Side-chain changes in a minibinder against a YqaJ domain protein

The target was a YqaJ viral recombinase domain-containing protein from Astrocoeniina.

Target sequence: MGKPEPVALREYEKYMFSTRNPVSVFKSGLVVSMASPFLAASPDGKVIDRGCSKPFGLVEVKCPYSKFHVSPLEACADETFYAENVNGKPRLKRGHQYYYYQIQGQLGITGASWCDFVIYTNKGMSIERITSDPQFWDVLNEGLKKSYFEHFIAPASVEFSNH

Starting binder sequence: MSEKEKFEKILEERLEKGIEEVKELIEEGKLKKESEESVKQAYAIVDVVLGPIKELIEEDDSDEVIKEKNEVIEKLPPKLNKKIEEVFK

Structure prediction before any mutation:
């Protein structure tokens, strides 16, 4: 299989160009919140979409290894999958779904206006543009302030991750 | 211990730590079981404790190790969802 995420990002750029919505994608490193420096985000990319009134966004790619041989829409038939079929299109589940909270957190931390959530497999690609929800972010941020973390996981946490 | 097993252990320990933090906040009255806002806040707290998990996949990992780590990552969200639901039940 190899490393499908770089392939998925190239296919995302190609798709956006082919639909006359060309975007510029920049590889993202760790982004630290200035307001809450213990908070960090690591989106797969930063995106400039000049066709959008709010052109700064993010892209987050999921390559479901267990579902790589079916299309994203076919993957939605599994009730345990993180996305569901809404009118013939995969959409990230909203209720009690970790990835949705993670994306809204990334949007709040980076200040981006939307995230293109991309599901990529051998059999297809789906894109859902998830817009930032500032009220949702306010709730998340207030909760984080309640947690008196003594061990903040710092940017480039590689030094904390291997034993 | 295999690279997969080491990776799984790190993620399980972080997940358990994040869930324990949430349980403590509920016990202290800082999160409320009847509050949808508290549920959202619990997800954010656990995500911070887990950290940027994708950064644990190294550039020099073999294709087999990359596949194994991604399979472990794929299993994390439904497990986390269930643990949060159990804590707030």
């Amino acid at each position: 299989m190899g490393k499908p995420e770089p392939v998925a990002l190239r296919e995302y750029e190609k798709y956006m160009f082919s639909t006359r919505n060309p975007v510029s994608v920049f590889k993202s490193g760790l982004v630290v919140s200035m307001a809450s420096p213990f908070l960090a985000a690591s989106p797969d990319g930063k995106v400039i979409d000049r066709g959008c009134s709010k052109p700064f966004g993010l892209v987050e790619v999921k390559c479901p290894y267990s579902k790589f041989h079916v299309s994203p829409l076919e993957a939605c038939a599994d009730e345990t999958f993180y996305a569901e079929n809404v009118n013939g299109k995969p959409r990230l589940k909203r209720g009690h779904q970790y990835y949705y909270y993670q994306i809204q957190g990334q949007l709040g931390i980076t200040g981006a206006s939307w995230c293109d959530f991309v599901i990529y497999t051998n059999k297809g690609m789906s894109i859902e543009r998830i817009t930032s929800d500032p009220q949702f972010w306010d709730v998340l941020n207030e909760g984080l302030k309640k947690s008196y973390f003594e061990h903040f996981i710092a940017p480039a946490s590689v030094e904390f991750s291997n034993h | 211990m295999s690279e997969k097993e080491k990776f799984e252990k790190i993620l399980e320990e972080r997940l358990e730590k994040g869930i324990e933090e949430v349980k403590e906040l509920i016990e202290e009255g800082k999160l409320k079981k009847e509050s949808e806002e508290s549920v959202k806040q619990a997800y954010a707290i656990v995500d911070v404790v887990l950290g940027p998990i994708k950064e644990l996949i190294e550039e020099d990992d073999s294709d087999e190790v990359i596949k194994e780590k991604n399979e472990v990552i794929e299993k994390l969200p439904p497990k986390l969802n269930k643990k949060i639901e159990e804590v707030f039940k």

All structures and binding effects described here came from computation, and none was measured.

Putting L25P into the binder lowered predicted affinity sharply. Leu25, in the first helix, had rested against target Ser147, and with proline there no reliable binding pose emerged. Proline lacks the backbone NH that a helix needs, so it probably disturbed the fold as well as the contact. The starting design was kept.

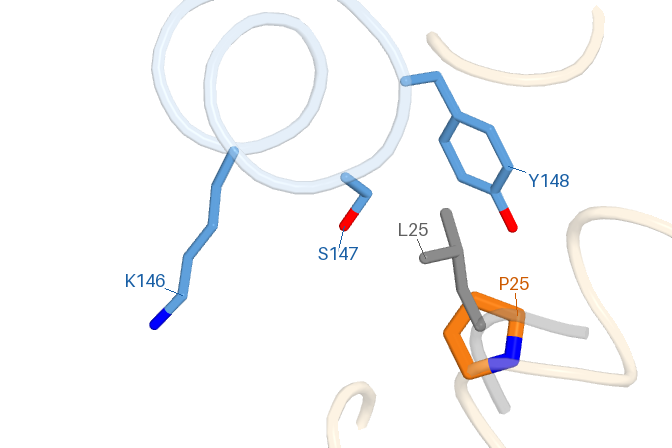
L25P beside target Lys146, Ser147 and Tyr148, with the old side chain gray, the new one orange and target residues blue. Only one of the repeated predictions is pictured each time, with dashes for its possible hydrogen bonds; a bond that most other predictions lack is treated as absent in the text.

The G51M/L56I variant looked like a large step backward in predicted binding. Neither loop residue had touched the target consistently, yet the variant could not be placed with confidence. Lost contacts did not explain this, though the loop may have needed the small size or flexibility of Gly51.

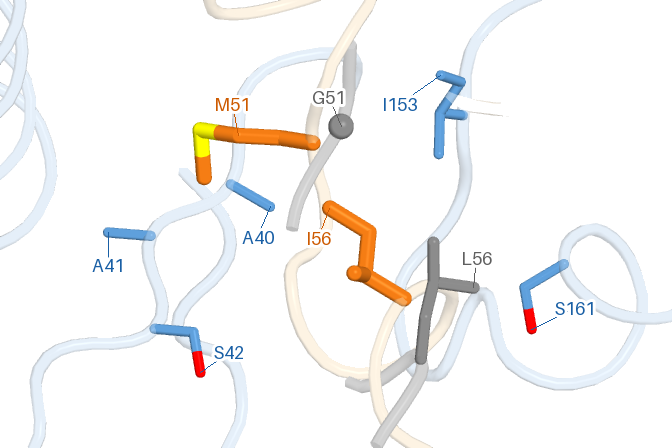
G51M/L56I laid onto the earlier design's pose, near target Ala40, Ala41 and Ser42.

Prediction placed K30I/L56N far below the best design so far. Binder Lys30 had hydrogen bonded to target Lys146 through its backbone, while Leu56 had no regular partner. Isoleucine could in principle have kept that bond, but the pose became uncertain, perhaps because one or both changes reshaped a loop.

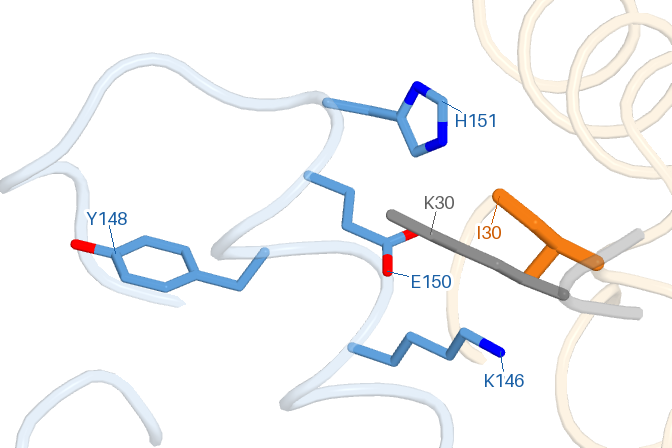
K30I with target Lys146, Tyr148, Glu150 and His151.

Under I10T, modelled binding was much worse. Neither isoleucine nor threonine at this first-helix position made a lasting target contact, so the interface offered no explanation. A smaller, more polar side chain may have weakened the binder's own packing.

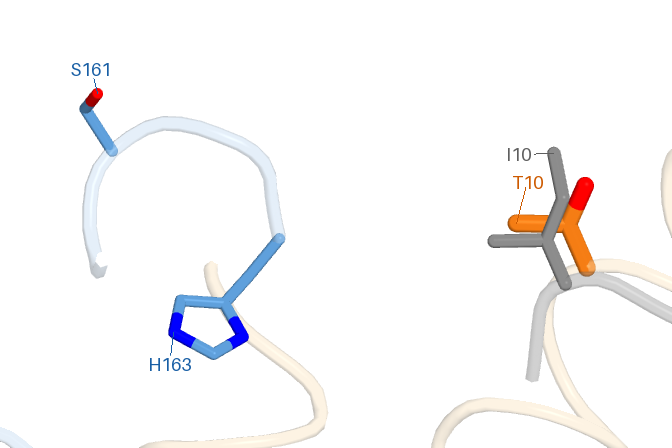
I10T with target Ser161 and His163.

The K54E change hurt predicted binding badly. From a binder loop, Lys54 had formed salt bridges with target Asp44 and Glu60, whereas the glutamate variant found no dependable pose. Offering a negative charge to two carboxylates probably turned attraction into repulsion.

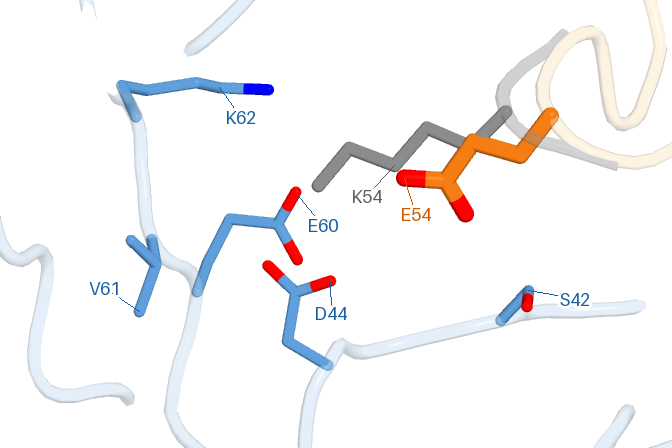
K54E laid onto the earlier design's pose, near target Asp44, Glu60 and Lys62.

With Q41H in the binder, computed affinity fell steeply. Gln41, in the second helix, had lain against target Val139 and Gly143 and hydrogen bonded to Lys146 and the Val139 backbone. Histidine left the complex poorly defined, suggesting that its rigid ring could reproduce neither the reach nor the fit of glutamine.

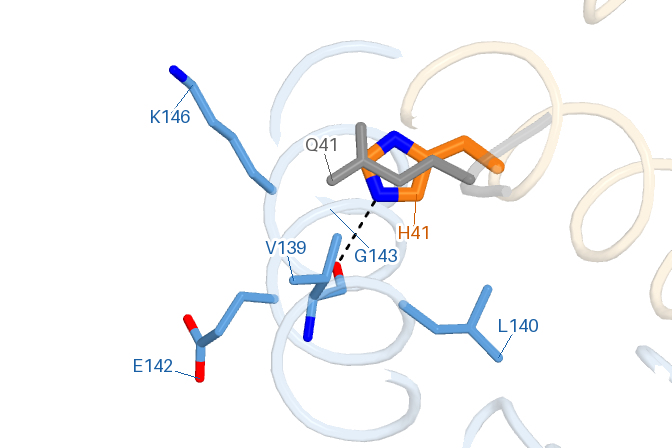
Q41H with target Val139, Gly143 and Lys146.

The E59P/E74Q variant appeared to be a major setback for predicted binding. Binder Glu59, in a loop, had only grazed target Lys3. Glu74, in the third helix, had sat against target Pro64 and Tyr65, hydrogen bonding to Ser66 and to the backbone of Tyr65 and Ser66. No convincing pose remained. A neutral amide may have held this target loop less well, or proline may have constrained the binder's backbone.

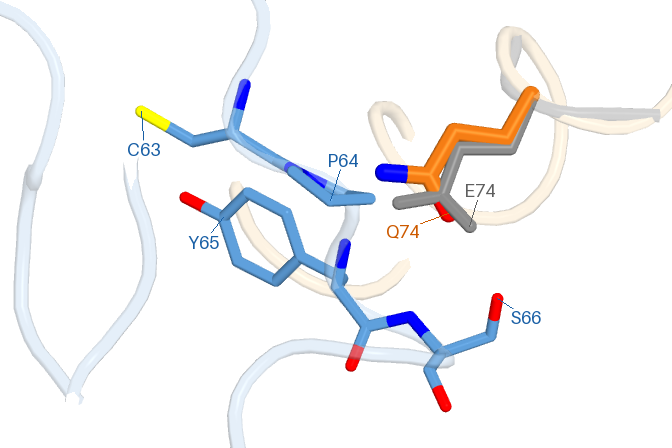
E74Q laid onto the earlier design's pose, near target Pro64, Tyr65 and Ser66.

The calculations put I10K/K17R/E59V far behind the best design so far, which was still the starting sequence. Lys17, in the binder's first helix, had packed against and hydrogen bonded to target His151, but none of the new residues held a steady contact. The binder shifted, gaining hydrogen bonds to target Val61 and Lys3 while losing those from Gln41 to target Lys146 and from Glu55 to target Ser42. The loss could not be assigned to one change.

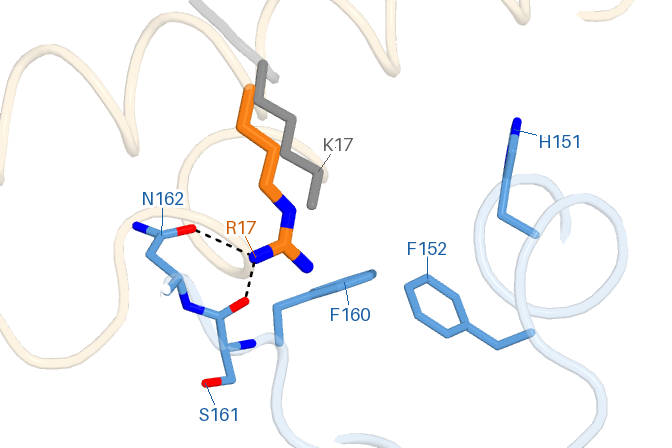
K17R with target His151 and Phe152.

Under Q41L/E74D, predicted binding was better, and this variant became the best design so far. Leu41 gave up glutamine's hydrogen bonds but extended its packing from target Val139 and Gly143 to Leu140 and Leu144, and nearby binder Ile45 gained contact with target Leu144 and Tyr148. The shorter Asp74 kept the charge and the bonds to the backbone of target Tyr65 and Ser66. Fuller burial of a nonpolar helix surface plausibly outweighed the lost polar contacts, although neither change was tested alone.

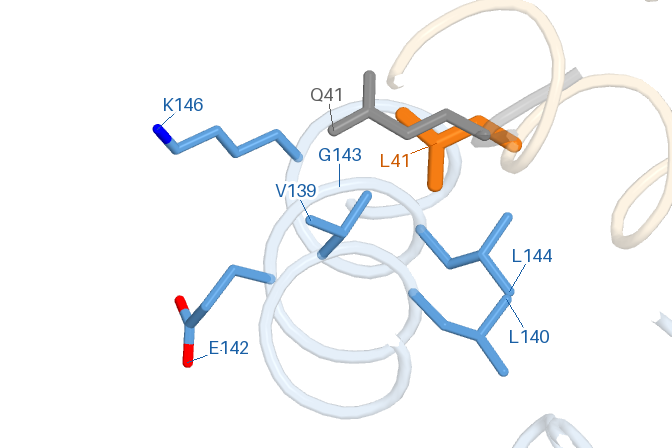
Q41L with target Val139, Leu140, Gly143 and Leu144.

When E37I/Y43M was added to that design, expected affinity dropped sharply. In the second helix, Glu37 had touched target Val139, while Tyr43 had nestled among target His96, Tyr98 and Tyr101 and hydrogen bonded to the His96 backbone. The variant had no trustworthy pose. Methionine supplies neither a ring nor a hydroxyl, making it the likelier, though unproven, cause.

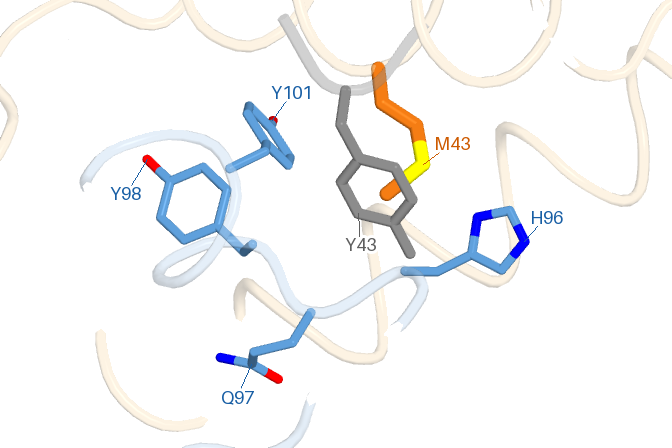
Y43M with target His96, Tyr98 and Tyr101.

The G18A/E21I/L41Q variant looked like a long step backward in the predictions. In the first helix, Ala18, like glycine, had no steady partner, and Ile21 met target His151 where glutamate had brushed Tyr148. Gln41 recovered its hydrogen bonds but lost target Leu140 and Leu144, and binder Ile45 lost its added packing. This reversal supported a preference for leucine, though binder Glu28 also came close to the like-charged target Glu150.

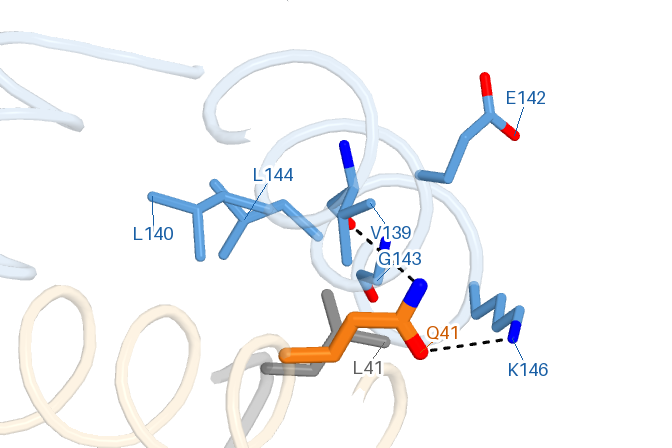
L41Q with target Val139, Leu140, Leu144 and Lys146.

Modelling ranked E37D/K54N below the best design so far. Asp37 preserved the contact with target Val139, but Asn54 only skimmed target Lys3, giving up lysine's salt bridges to Asp44 and Glu60 and its bond to the Val61 backbone. As with K54E, the result suggested that this acidic site favored a positive charge.

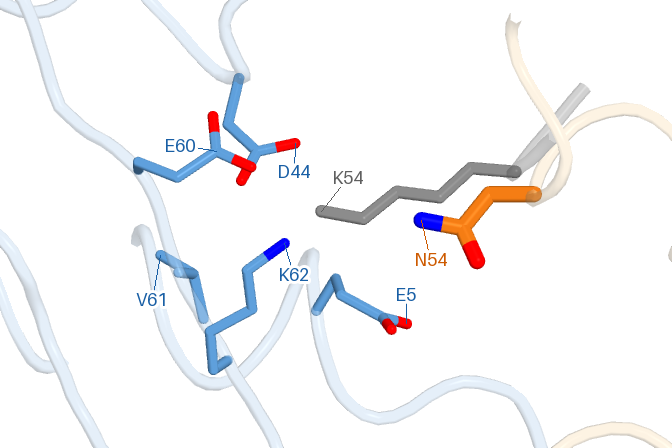
K54N with target Asp44, Glu60 and Val61.

Under L50F/E55N/E71D, computed binding was far worse. Binder loop residues Leu50 and Glu55 had made glancing contact with target Tyr98 and Ser42, respectively, and Glu71 in the third helix had leaned on target Tyr65. The variant lacked a well-defined pose, so the effects of added bulk, lost charge and shorter reach could not be separated.

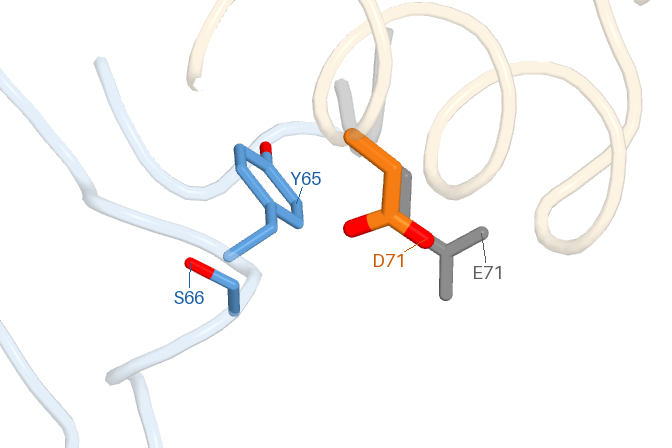
E71D with target Tyr65 and Ser66.

The N70H change helped predicted binding and was carried forward. Asn70, in the third helix, had touched only target Tyr65. Histidine kept that contact, packed against target Pro4 and hydrogen bonded to Glu5. Binder Glu59 also gained a salt bridge with target Lys3, and binder Asp63 a bond to the backbone of target Gly2, although Leu41 slipped off target Val139. The larger polar ring seemed to help secure the target's N-terminal segment.

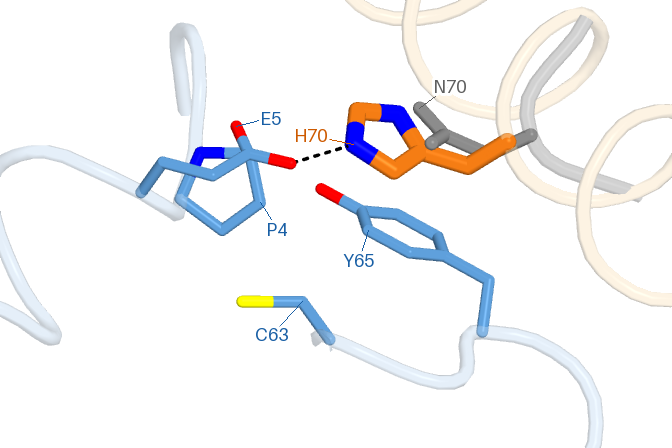
N70H with target Pro4, Glu5 and Tyr65.

Introducing E21K/V48A/E85S raised predicted affinity, and all three changes were kept. Lys21 lay against target His151 as well as Phe152, which glutamate had already reached. Ala48, in the second helix, shed valine's marginal contacts with target Leu39 and Tyr148, and position 85 in the third helix had no steady partner either way. Binder Leu41 regained target Val139, and binder Asn81 bonded to target Gln97. Lysine's long, positively charged chain may have suited the two rings, but its contribution was not isolated.

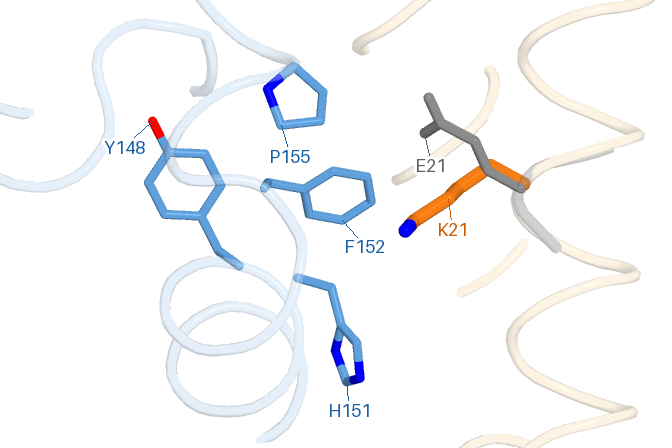
E21K with target Tyr148, His151 and Phe152.

The A48K/E58S/I66A variant looked like a step backward for modelled binding and was not kept. Lys48 gained a hydrogen bond to the backbone of target Phe38, and Ser58, like glutamate, scarcely reached target Lys3. Ala66, in the third helix, lost isoleucine's packing against target Gly2 and Lys3, while binder Asp63 and His70 let go of target Gly2 and Pro4, respectively. A looser hold on the N-terminal segment probably cost more than the new bond returned.

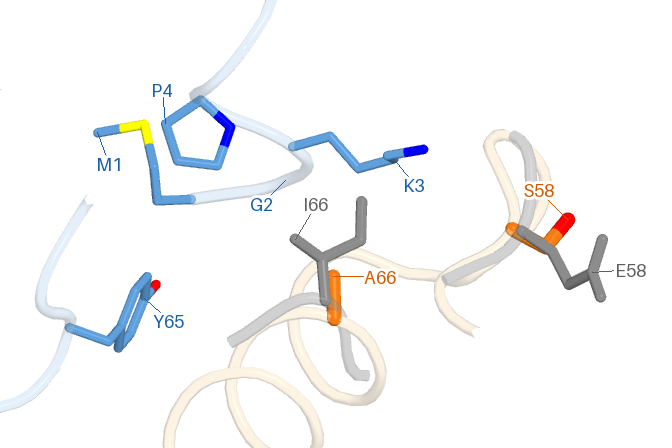
I66A/E58S with target Gly2, Lys3 and Pro4.

The best design overall carried E21K/Q41L/V48A/N70H/E74D/E85S. It was predicted to bind far better than the starting design, with a confidently modelled interface.

Final binder sequence: MSEKEKFEKILEERLEKGIEKVKELIEEGKLKKESEESVKLAYAIVDAVLGPIKELIEEDDSDEVIKEKHEVIDKLPPKLNKKISEVFK

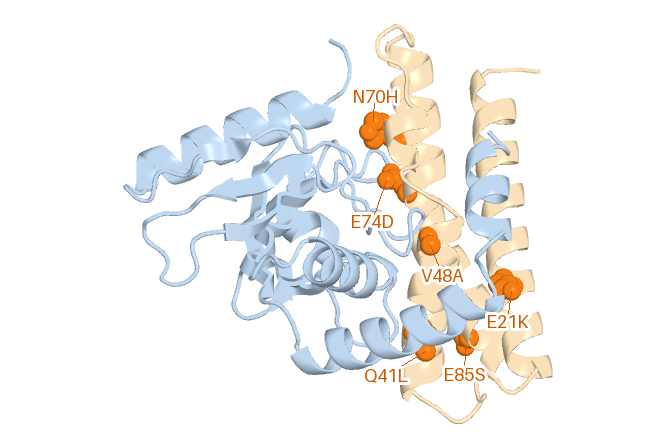
The whole final complex, with the target pale blue, the binder pale orange and side chains that differ from the start as orange spheres.

The predictions favored a binder with leucine at position 41 against target Val139, Leu140 and Gly143, and a positive charge at 54 beside target Asp44 and Glu60. Histidine at 70, touching target Pro4, Glu5 and Tyr65, was the only gain traced to a single change. Combined changes gave less direct support for tyrosine at 43 among the target's aromatic rings, a carboxylate at 74 facing the backbone of target Tyr65 and Ser66, a bulky nonpolar residue at 66 and lysine at 21. Binder Asp47, Leu76, Pro77, Leu80 and Asn81 surrounded target Tyr98 with packing and hydrogen bonds, but were never varied.

The predictions disfavored an acidic or neutral replacement for Lys54, histidine at 41, and probably a return to glutamine there. They also argued against proline within the first helix, and for caution with binder residues such as Ile10, which mattered without steadily touching the target.